Side-chain swaps in a minibinder against a GAF domain-containing protein

The starting design is an 81-residue minibinder that lays its first strand alongside a strand of its target, a GAF domain-containing protein. All structures and binding effects described here are computed and would need confirmation by experiment.

Target sequence: MQTDFQNILNGIKPLFDAGKSREQLLADICAILKEKVYHYDWVGFYLLDENNNELVLGPYVGKPTDHTHIPVGKGVCGQVAESGLSKVVQDVSAENNYIACSIDVQSEIVVPVMKNDKFVAEIDIDSHSAAPFTGEDEQFLGAICEMVAEQF

Starting design: GKYRAGIYEFALKFIDDGEEKVIFIDVDLYKGKLYLLDEDQDILKEFKDDKDLEDFLKENNVPEEVIDKLFELIKAARENQ

Predicted starting complex, target first:
């Protein structure tokens, strides 16, 4: 099944004109992404807490996580907060039907929300699929994060 | 495109002598560097070039199919620039 990112983006755009709080807007975006994109298995936003130099988990859709506070610089999410540059982690194996089930590593994309060249938040997406992210995901999520930046 | 990621990490998962293994390779397109990482994201080694990386993977019993898939993904990442 081929994902129609442009159609999904067109469905997200009206949310910004609906009078929603930032928290509700982010939650609605997570729900749409999780529902509409087959390989998005966990979708969440992390928000920068400048006072503690850490990311704090905001709205998300997916299984509960213990990663509610992430120091800037730590892990993929913390590295993106530190650099302001997107990072893609791809899970690669020998066959599409074979996955090493005991190895607890997932594919992940983290895209920063940048306001006036400052990191304010990021979207974090995990996938159980092997190497699912392409340049199309990068462009799609970048466009979303650009719109989200205006809420900060 | 406008929103290109510049840093890619590949978790190469494979079976070696009956054991499940993972190798983490970072590709930093901003610096033009290739790194071996541990599971804590610390750099263990910097590779000189693609050939050095490929030789390392072969020496570590990474299956040719996984190596080939890695370089297809690296090529795609570079072309997104």
């Amino acid at each position: 099944m081929q994902t129609d990112f442009q159609n999904i983006l067109n469905g997200i755009k009206p949310l910004f004109d609906a009078g929603k709080s930032r928290e509700q807007l982010l939650a609605d975006i997570c729900a749409i992404l999780k529902e509409k994109v087959y390989h998005y298995d966990w979708v969440g936003f992390y928000l920068l807490d400048e006072n503690n130099n850490e990311l704090v988990l905001g709205p998300y859709v997916g299984k509960p996580t213990d990663h509610t506070h992430i120091p800037v610089g730590k892990g993929v999410c913390g590295q993106v907060a530190e650099s302001g540059l997107s990072k893609v982690v791809q899970d690669v194996s020998a066959e599409n039907n074979y996955i090493a089930c005991s190895i607890d590593v997932q594919s992940e994309i983290v895209v920063p929300v940048m306001k006036n060249d400052k990191f304010v938040a990021e979207i974090d997406i995990d996938s159980h699929s092997a190497a699912p992210f392409t340049g199309e995901d990068e462009q799609f999520l970048g466009a979303i994060c650009e719109m989200v930046a205006e809420q900060f | 495109g406008k929103y290109r990621a510049g840093i890619y990490e590949f978790a190469l998962k494979f079976i070696d002598d009956g054991e499940e293994k993972v190798i983490f390779i970072d590709v930093d397109l901003y610096k033009g560097k290739l790194y071996l990482l541990d599971e804590d994201q610390d750099i263990l080694k910097e590779f000189k070039d693609d050939k050095d990386l490929e030789d390392f993977l072969k020496e570590n019993n990474v299956p040719e199919e996984v190596i080939d898939k890695l370089f297809e993904l690296i090529k795609a990442a570079r072309e997104n620039q």

Binder residues Ile7 to Lys13 pair through backbone hydrogen bonds with target Val88, Gln90 and Val92. On one flank, binder Tyr3, Ala5 and Tyr8 meet the target helix carrying Glu138 to Glu146. On the other, the binder's second strand reaches target Lys87, Ser102, Ile103 and Val105. Each variant is made from the best design so far, called the working design, and compared with it.

1. The first variant combines G6E and D26E. Binder Gly6, in a loop, grazes target Ser86, while Asp26, on the second strand, forms a salt bridge with target Lys87. After these swaps, the binder is predicted to gain affinity over the start, and it becomes the working design. Glu26 keeps the salt bridge, Glu6 brushes target Leu85 and Ser86, and binder Ile7 now rests against Leu85. The longer acid may reach the lysine more comfortably, or replacing glycine may steady the loop, but the effects cannot be separated.

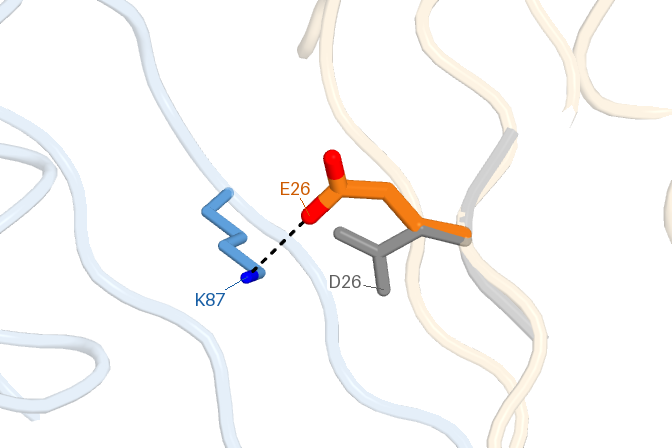
D26E beside target Lys87, with the old side chain in gray, the new one in orange and the target in blue. The close-ups each come from a single predicted structure, whose polar contacts are dashed; a bond that most other predictions lack is treated as absent in the text.

2. A11I alters the first strand, where binder Ala11 makes only backbone hydrogen bonds, to target Gln90 and Val92. Put simply, the swap is expected to make the binder stick more tightly, and it is carried forward. Ile11 keeps those bonds and adds side-chain contact with target Val89 and Val105. Isoleucine suits a strand and probably fills a hydrophobic space that alanine leaves open, outweighing the loss of contacts from binder Ile7 to target Ser86 and from binder Glu20 to target Ile103.

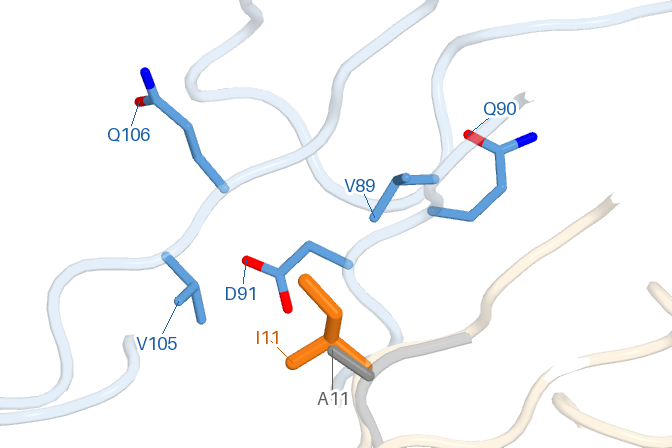
A11I among target Val89, Gln90, Asp91, Val105 and Gln106.

3. R4G is paired with I7Y. Binder Arg4 skims target Glu138 and Gln139, while Ile7 lies against target Leu85 and Lys87 and bonds to the backbone of Val88. This variant's modelled grip is about as tight as before, so the working design stands. Tyr7 retains the isoleucine's contacts and adds a backbone bond to target Ser86, while Gly4 stays marginal. Unless the swaps offset each other, neither original side chain seems essential.

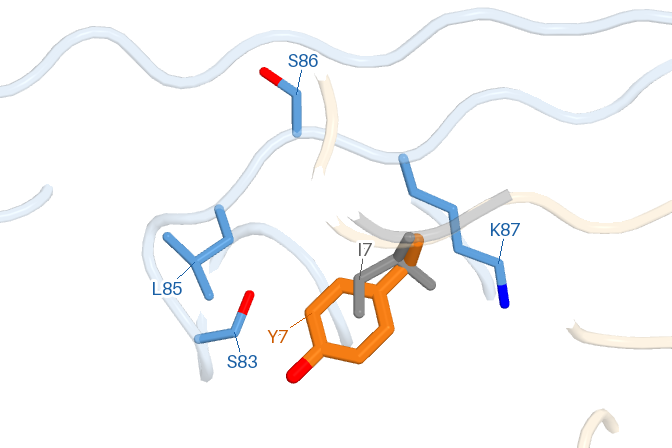
I7Y with target Ser83, Leu85, Ser86 and Lys87.

4. I15E and E65D change binder Ile15, which has no lasting target contact, and Glu65, which grazes target Ala94 from the second helix. After both swaps, predicted affinity is roughly level with the working design, and neither is kept. Glu15 only brushes target Ile99, and Asp65 finds no stable partner. Both positions probably lie too far out for these changes to matter.

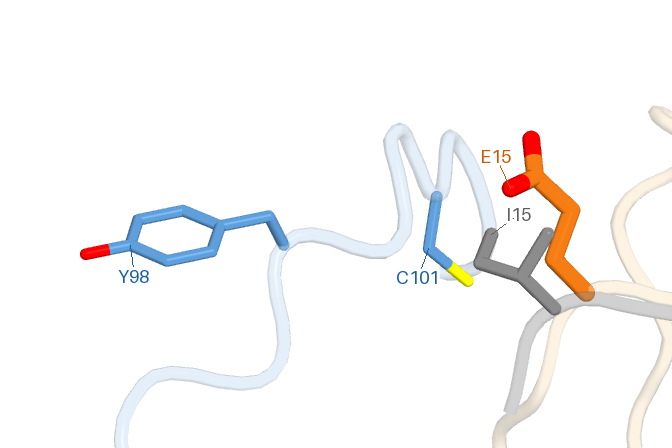
I15E near target Tyr98 and Cys101.

5. E6V comes with I11Y. Binder Glu6 lightly touches target Leu85 and Ser86, and Ile11 sits against target Val89 and Val105. In short, the pair is predicted to make the binder stick far less tightly, and it is dropped. Val6 settles on Leu85. Tyr11 keeps its backbone bonds and Val89 but loses Val105, and binder Phe24 and Lys13 lose their packing and hydrogen bond, respectively, to that valine. The ring may be too bulky for the site, although a cost from E6V cannot be excluded.

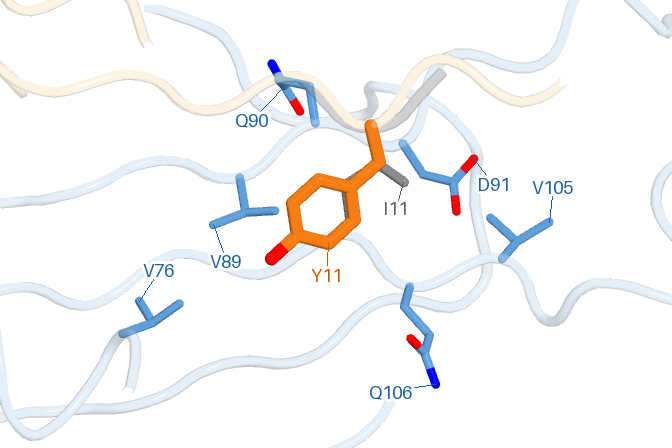
I11Y with target Val76, Val89, Gln90, Asp91, Val105 and Gln106.

6. E9V and F10L change neighbours on the first strand. Binder Glu9 lies against target Lys87 and Val89 and forms a salt bridge with the lysine, while Phe10 covers target Gln90 and Val92. The variant's computed grip is far looser than before, and it is set aside. Val9 and Leu10 touch the same residues and the backbone pairing survives, but the salt bridge disappears, as does contact between binder Leu73 and target Ala131. The lost charge pair, the smaller side chain at position 10, or both could be responsible.

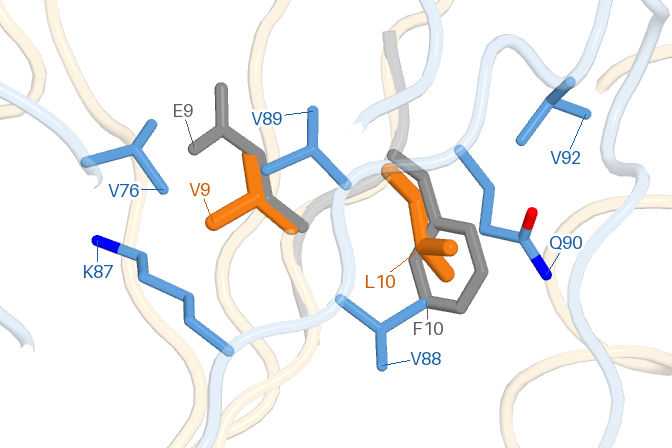
E9V and F10L opposite target Lys87, Val88, Val89, Gln90 and Val92.

7. I15E returns, now with V22E. Binder Ile15 has no steady partner on the target, whereas Val22, on the second strand, leans on target Ile103. After these swaps, the binder is expected to lose affinity, so the working design is unchanged. Glu15 grazes target Tyr98, Glu22 leaves Ile103 and sits near target Asp104, and binder Ile11 and Lys13 lose contacts with target Val105. Since I15E appears tolerated in variant 4, the likelier cause is trading a hydrophobic contact for repulsion between acids at position 22.

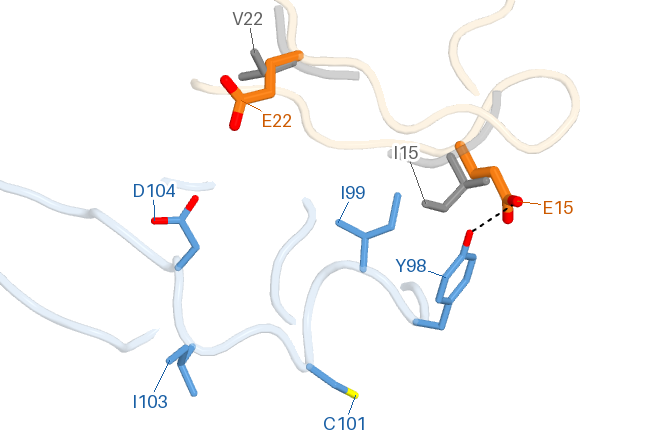
I15E and V22E with target Tyr98, Ile99, Cys101, Ile103 and Asp104.

8. L73F enlarges binder Leu73, which meets target Ala131 from the second helix. Put simply, the modelled binder sticks about as well as before, and the swap is not adopted. Phe73 reaches target Val92 as well as Ala131. The added contact may bring little because binder Phe10, Leu12 and Lys69 already cover that valine.

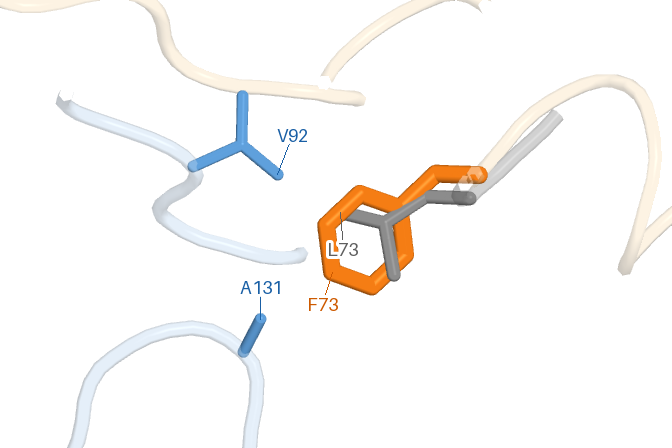
L73F beside target Val92 and Ala131.

9. Y30K and E65K replace binder Tyr30, a loop residue resting on target Leu85, and Glu65, which skims target Ala94. This variant's predicted grip is neither appreciably tighter nor looser, and the working design stays. Lys65 forms a salt bridge with target Glu95, while Lys30 hardly reaches Leu85 and binder Tyr8 loses its packing against target Glu138. An exposed salt bridge may be worth little, or the gains and losses may cancel.

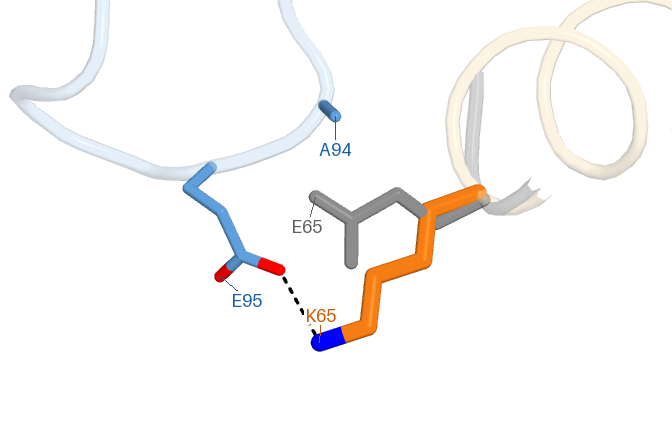
E65K beside target Ala94 and Glu95.

10. F24E replaces binder Phe24, which lies against target Val105 from the second strand. After the swap, the binder shows a computed loss in affinity, so phenylalanine is retained. Glu24 has no lasting target contact, binder Ile11 and Lys13 lose contacts with Val105, and binder Val22 leaves target Ile103. A charge here probably unsettles the whole hydrophobic cluster.

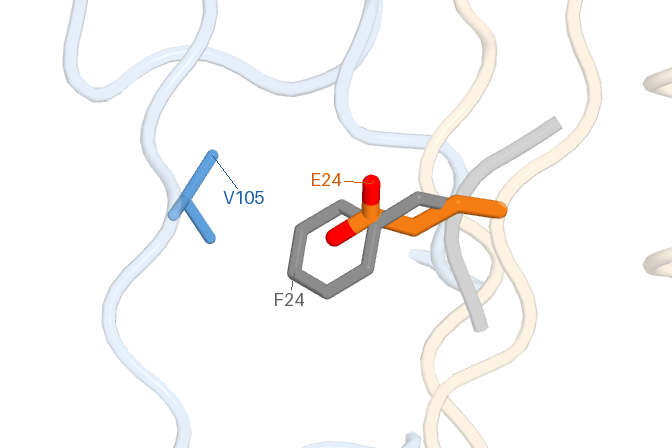
F24E next to target Val105.

11. K2R accompanies I11W. Binder Lys2 only grazes target Gln139, while Ile11 contacts target Val89 and Val105. In short, these swaps are predicted to make the binder stick far less tightly, and both are discarded. Arg2 remains peripheral, near target Gly142. Trp11 keeps Val89 and its backbone bonds, but the same contacts with Val105 vanish as in variant 5. Neither variant isolates position 11, yet the shared pattern suggests that large rings do not fit there.

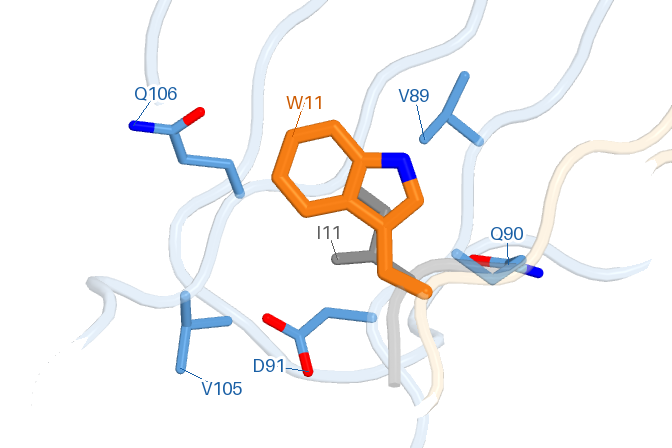
I11W among target Val89, Gln90, Asp91, Val105 and Gln106.

12. E20D shortens binder Glu20, a second-strand residue hydrogen-bonded to target Ser102. The variant's expected grip is much the same as before, and it is not carried forward. Asp20 keeps the bond and adds contact with target Ile103, so either acid appears to serve.

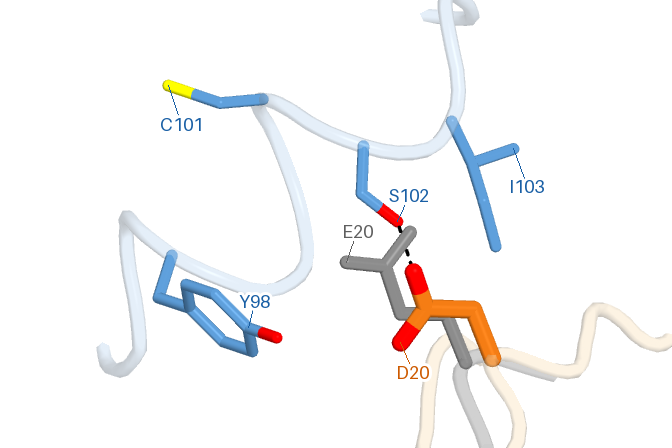
E20D with target Tyr98, Cys101, Ser102 and Ile103.

13. Y3K is combined with L12F. Binder Tyr3 lies along target Gln139, Gly142, Ala143 and Glu146, hydrogen-bonding to the last, while Leu12 touches target Val92. After the swaps, predicted affinity falls below that of the working design, and neither is kept. Lys3 leaves the helix and only brushes target Leu85, although binder Arg4 gains a salt bridge with target Glu138. Phe12 still meets Val92, but neighbouring binder Lys13 loses its hydrogen bond to target Val105. Removing the ring from the helix is a plausible cause, though L12F may contribute.

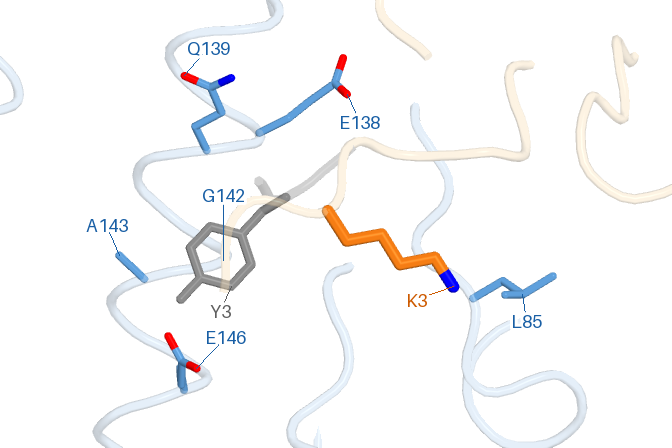
Y3K with target Leu85, Glu138, Gln139, Gly142, Ala143 and Glu146.

14. E20P and N80S replace binder Glu20, bonded to target Ser102, and Asn80, which skims target Gly135 and Glu138 from the second helix. Put simply, the binder is expected to stick about as before, and the working design stands. Pro20 makes no steady contact, and Ser80 just reaches Glu138. The hydrogen bond to Ser102 therefore seems dispensable.

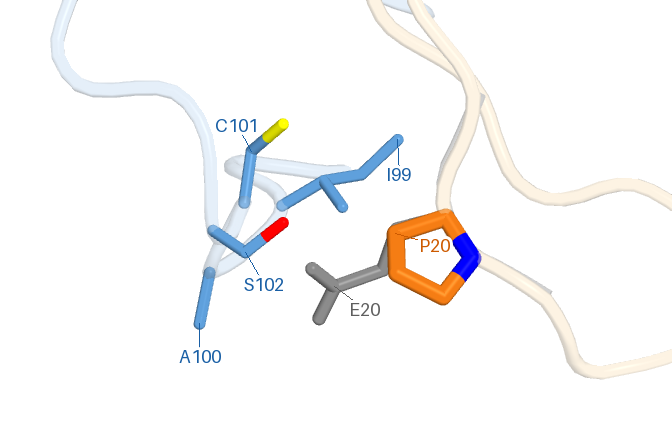
E20P near target Ile99, Ala100, Cys101 and Ser102.

15. K21M changes binder Lys21, a second-strand residue in glancing contact with target Ile103. The variant's modelled grip is essentially unchanged, and lysine stays. Met21 touches Ile103 just as lightly, so it probably buries little extra surface. Binder Phe24 loses contact with target Val105 at no evident cost, suggesting that the penalty of F24E involves more than that contact alone.

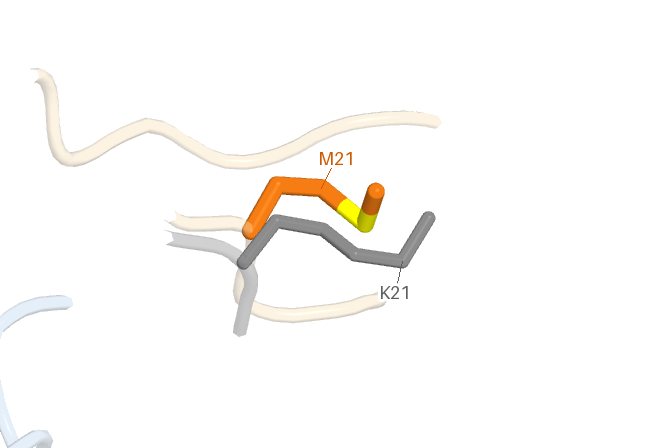
K21M, with no target residue close enough to be drawn.

16. K2N replaces binder Lys2, which grazes target Gln139 from the N-terminal loop. After the swap, the binder shows approximate parity in computed affinity with the working design, which is retained. Asn2 hydrogen-bonds to Gln139, binder Lys13 gains contact with target Cys101, and binder Phe24 again parts from target Val105. A hydrogen bond near a chain end probably gains little in competition with water.

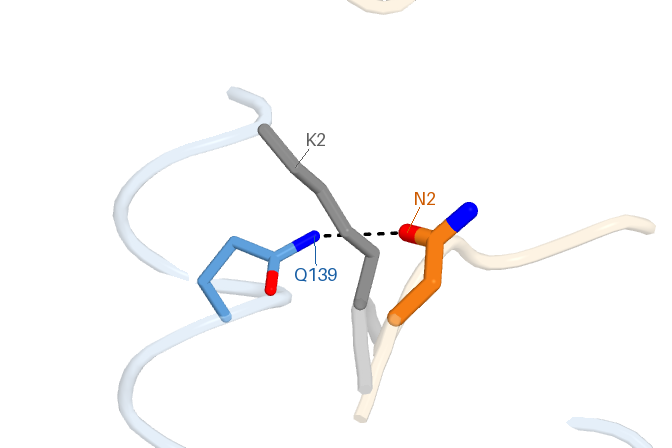
K2N beside target Gln139.

The best design overall is variant 2, which carries G6E, A11I and D26E. It is predicted to bind far better than the start, and its interface is modelled with confidence.

Final design: GKYRAEIYEFILKFIDDGEEKVIFIEVDLYKGKLYLLDEDQDILKEFKDDKDLEDFLKENNVPEEVIDKLFELIKAARENQ

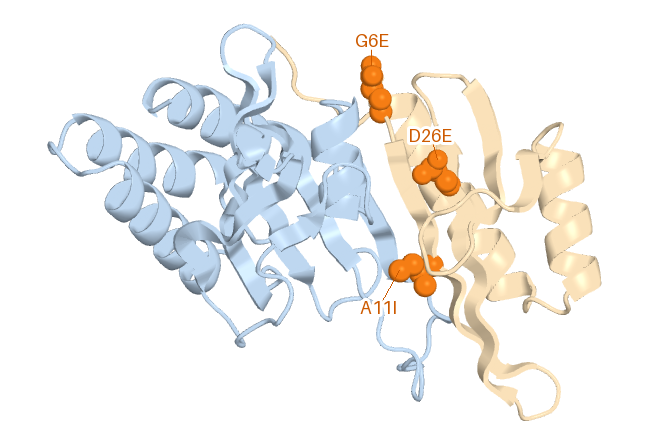
The whole final complex, with the target in pale blue, the binder in pale orange and the side chains that differ from the start as orange spheres.

The predictions favor a binder strand paired with target Val88, Gln90 and Val92, with a medium-sized, branched hydrophobic residue at position 11 to meet target Val89 and Val105. Isoleucine there is the only gain traced to a single swap. Beside it, they favor nonpolar residues at binder positions 22 and 24, and Lys13 bonded to target Asp91 and the Val105 backbone. Support for other features comes from paired swaps: glutamates at binder positions 9 and 26 facing target Lys87, Glu6 in the loop, Phe10 over target Gln90 and Val92, and Tyr3 along the target helix.

The predictions argue against large aromatic rings at binder position 11, acids at 22 or 24, and replacing Glu9 and Phe10 together with smaller aliphatic residues. New contacts at the rim, from binder positions 2, 20, 65 or 73, bring no clear predicted benefit.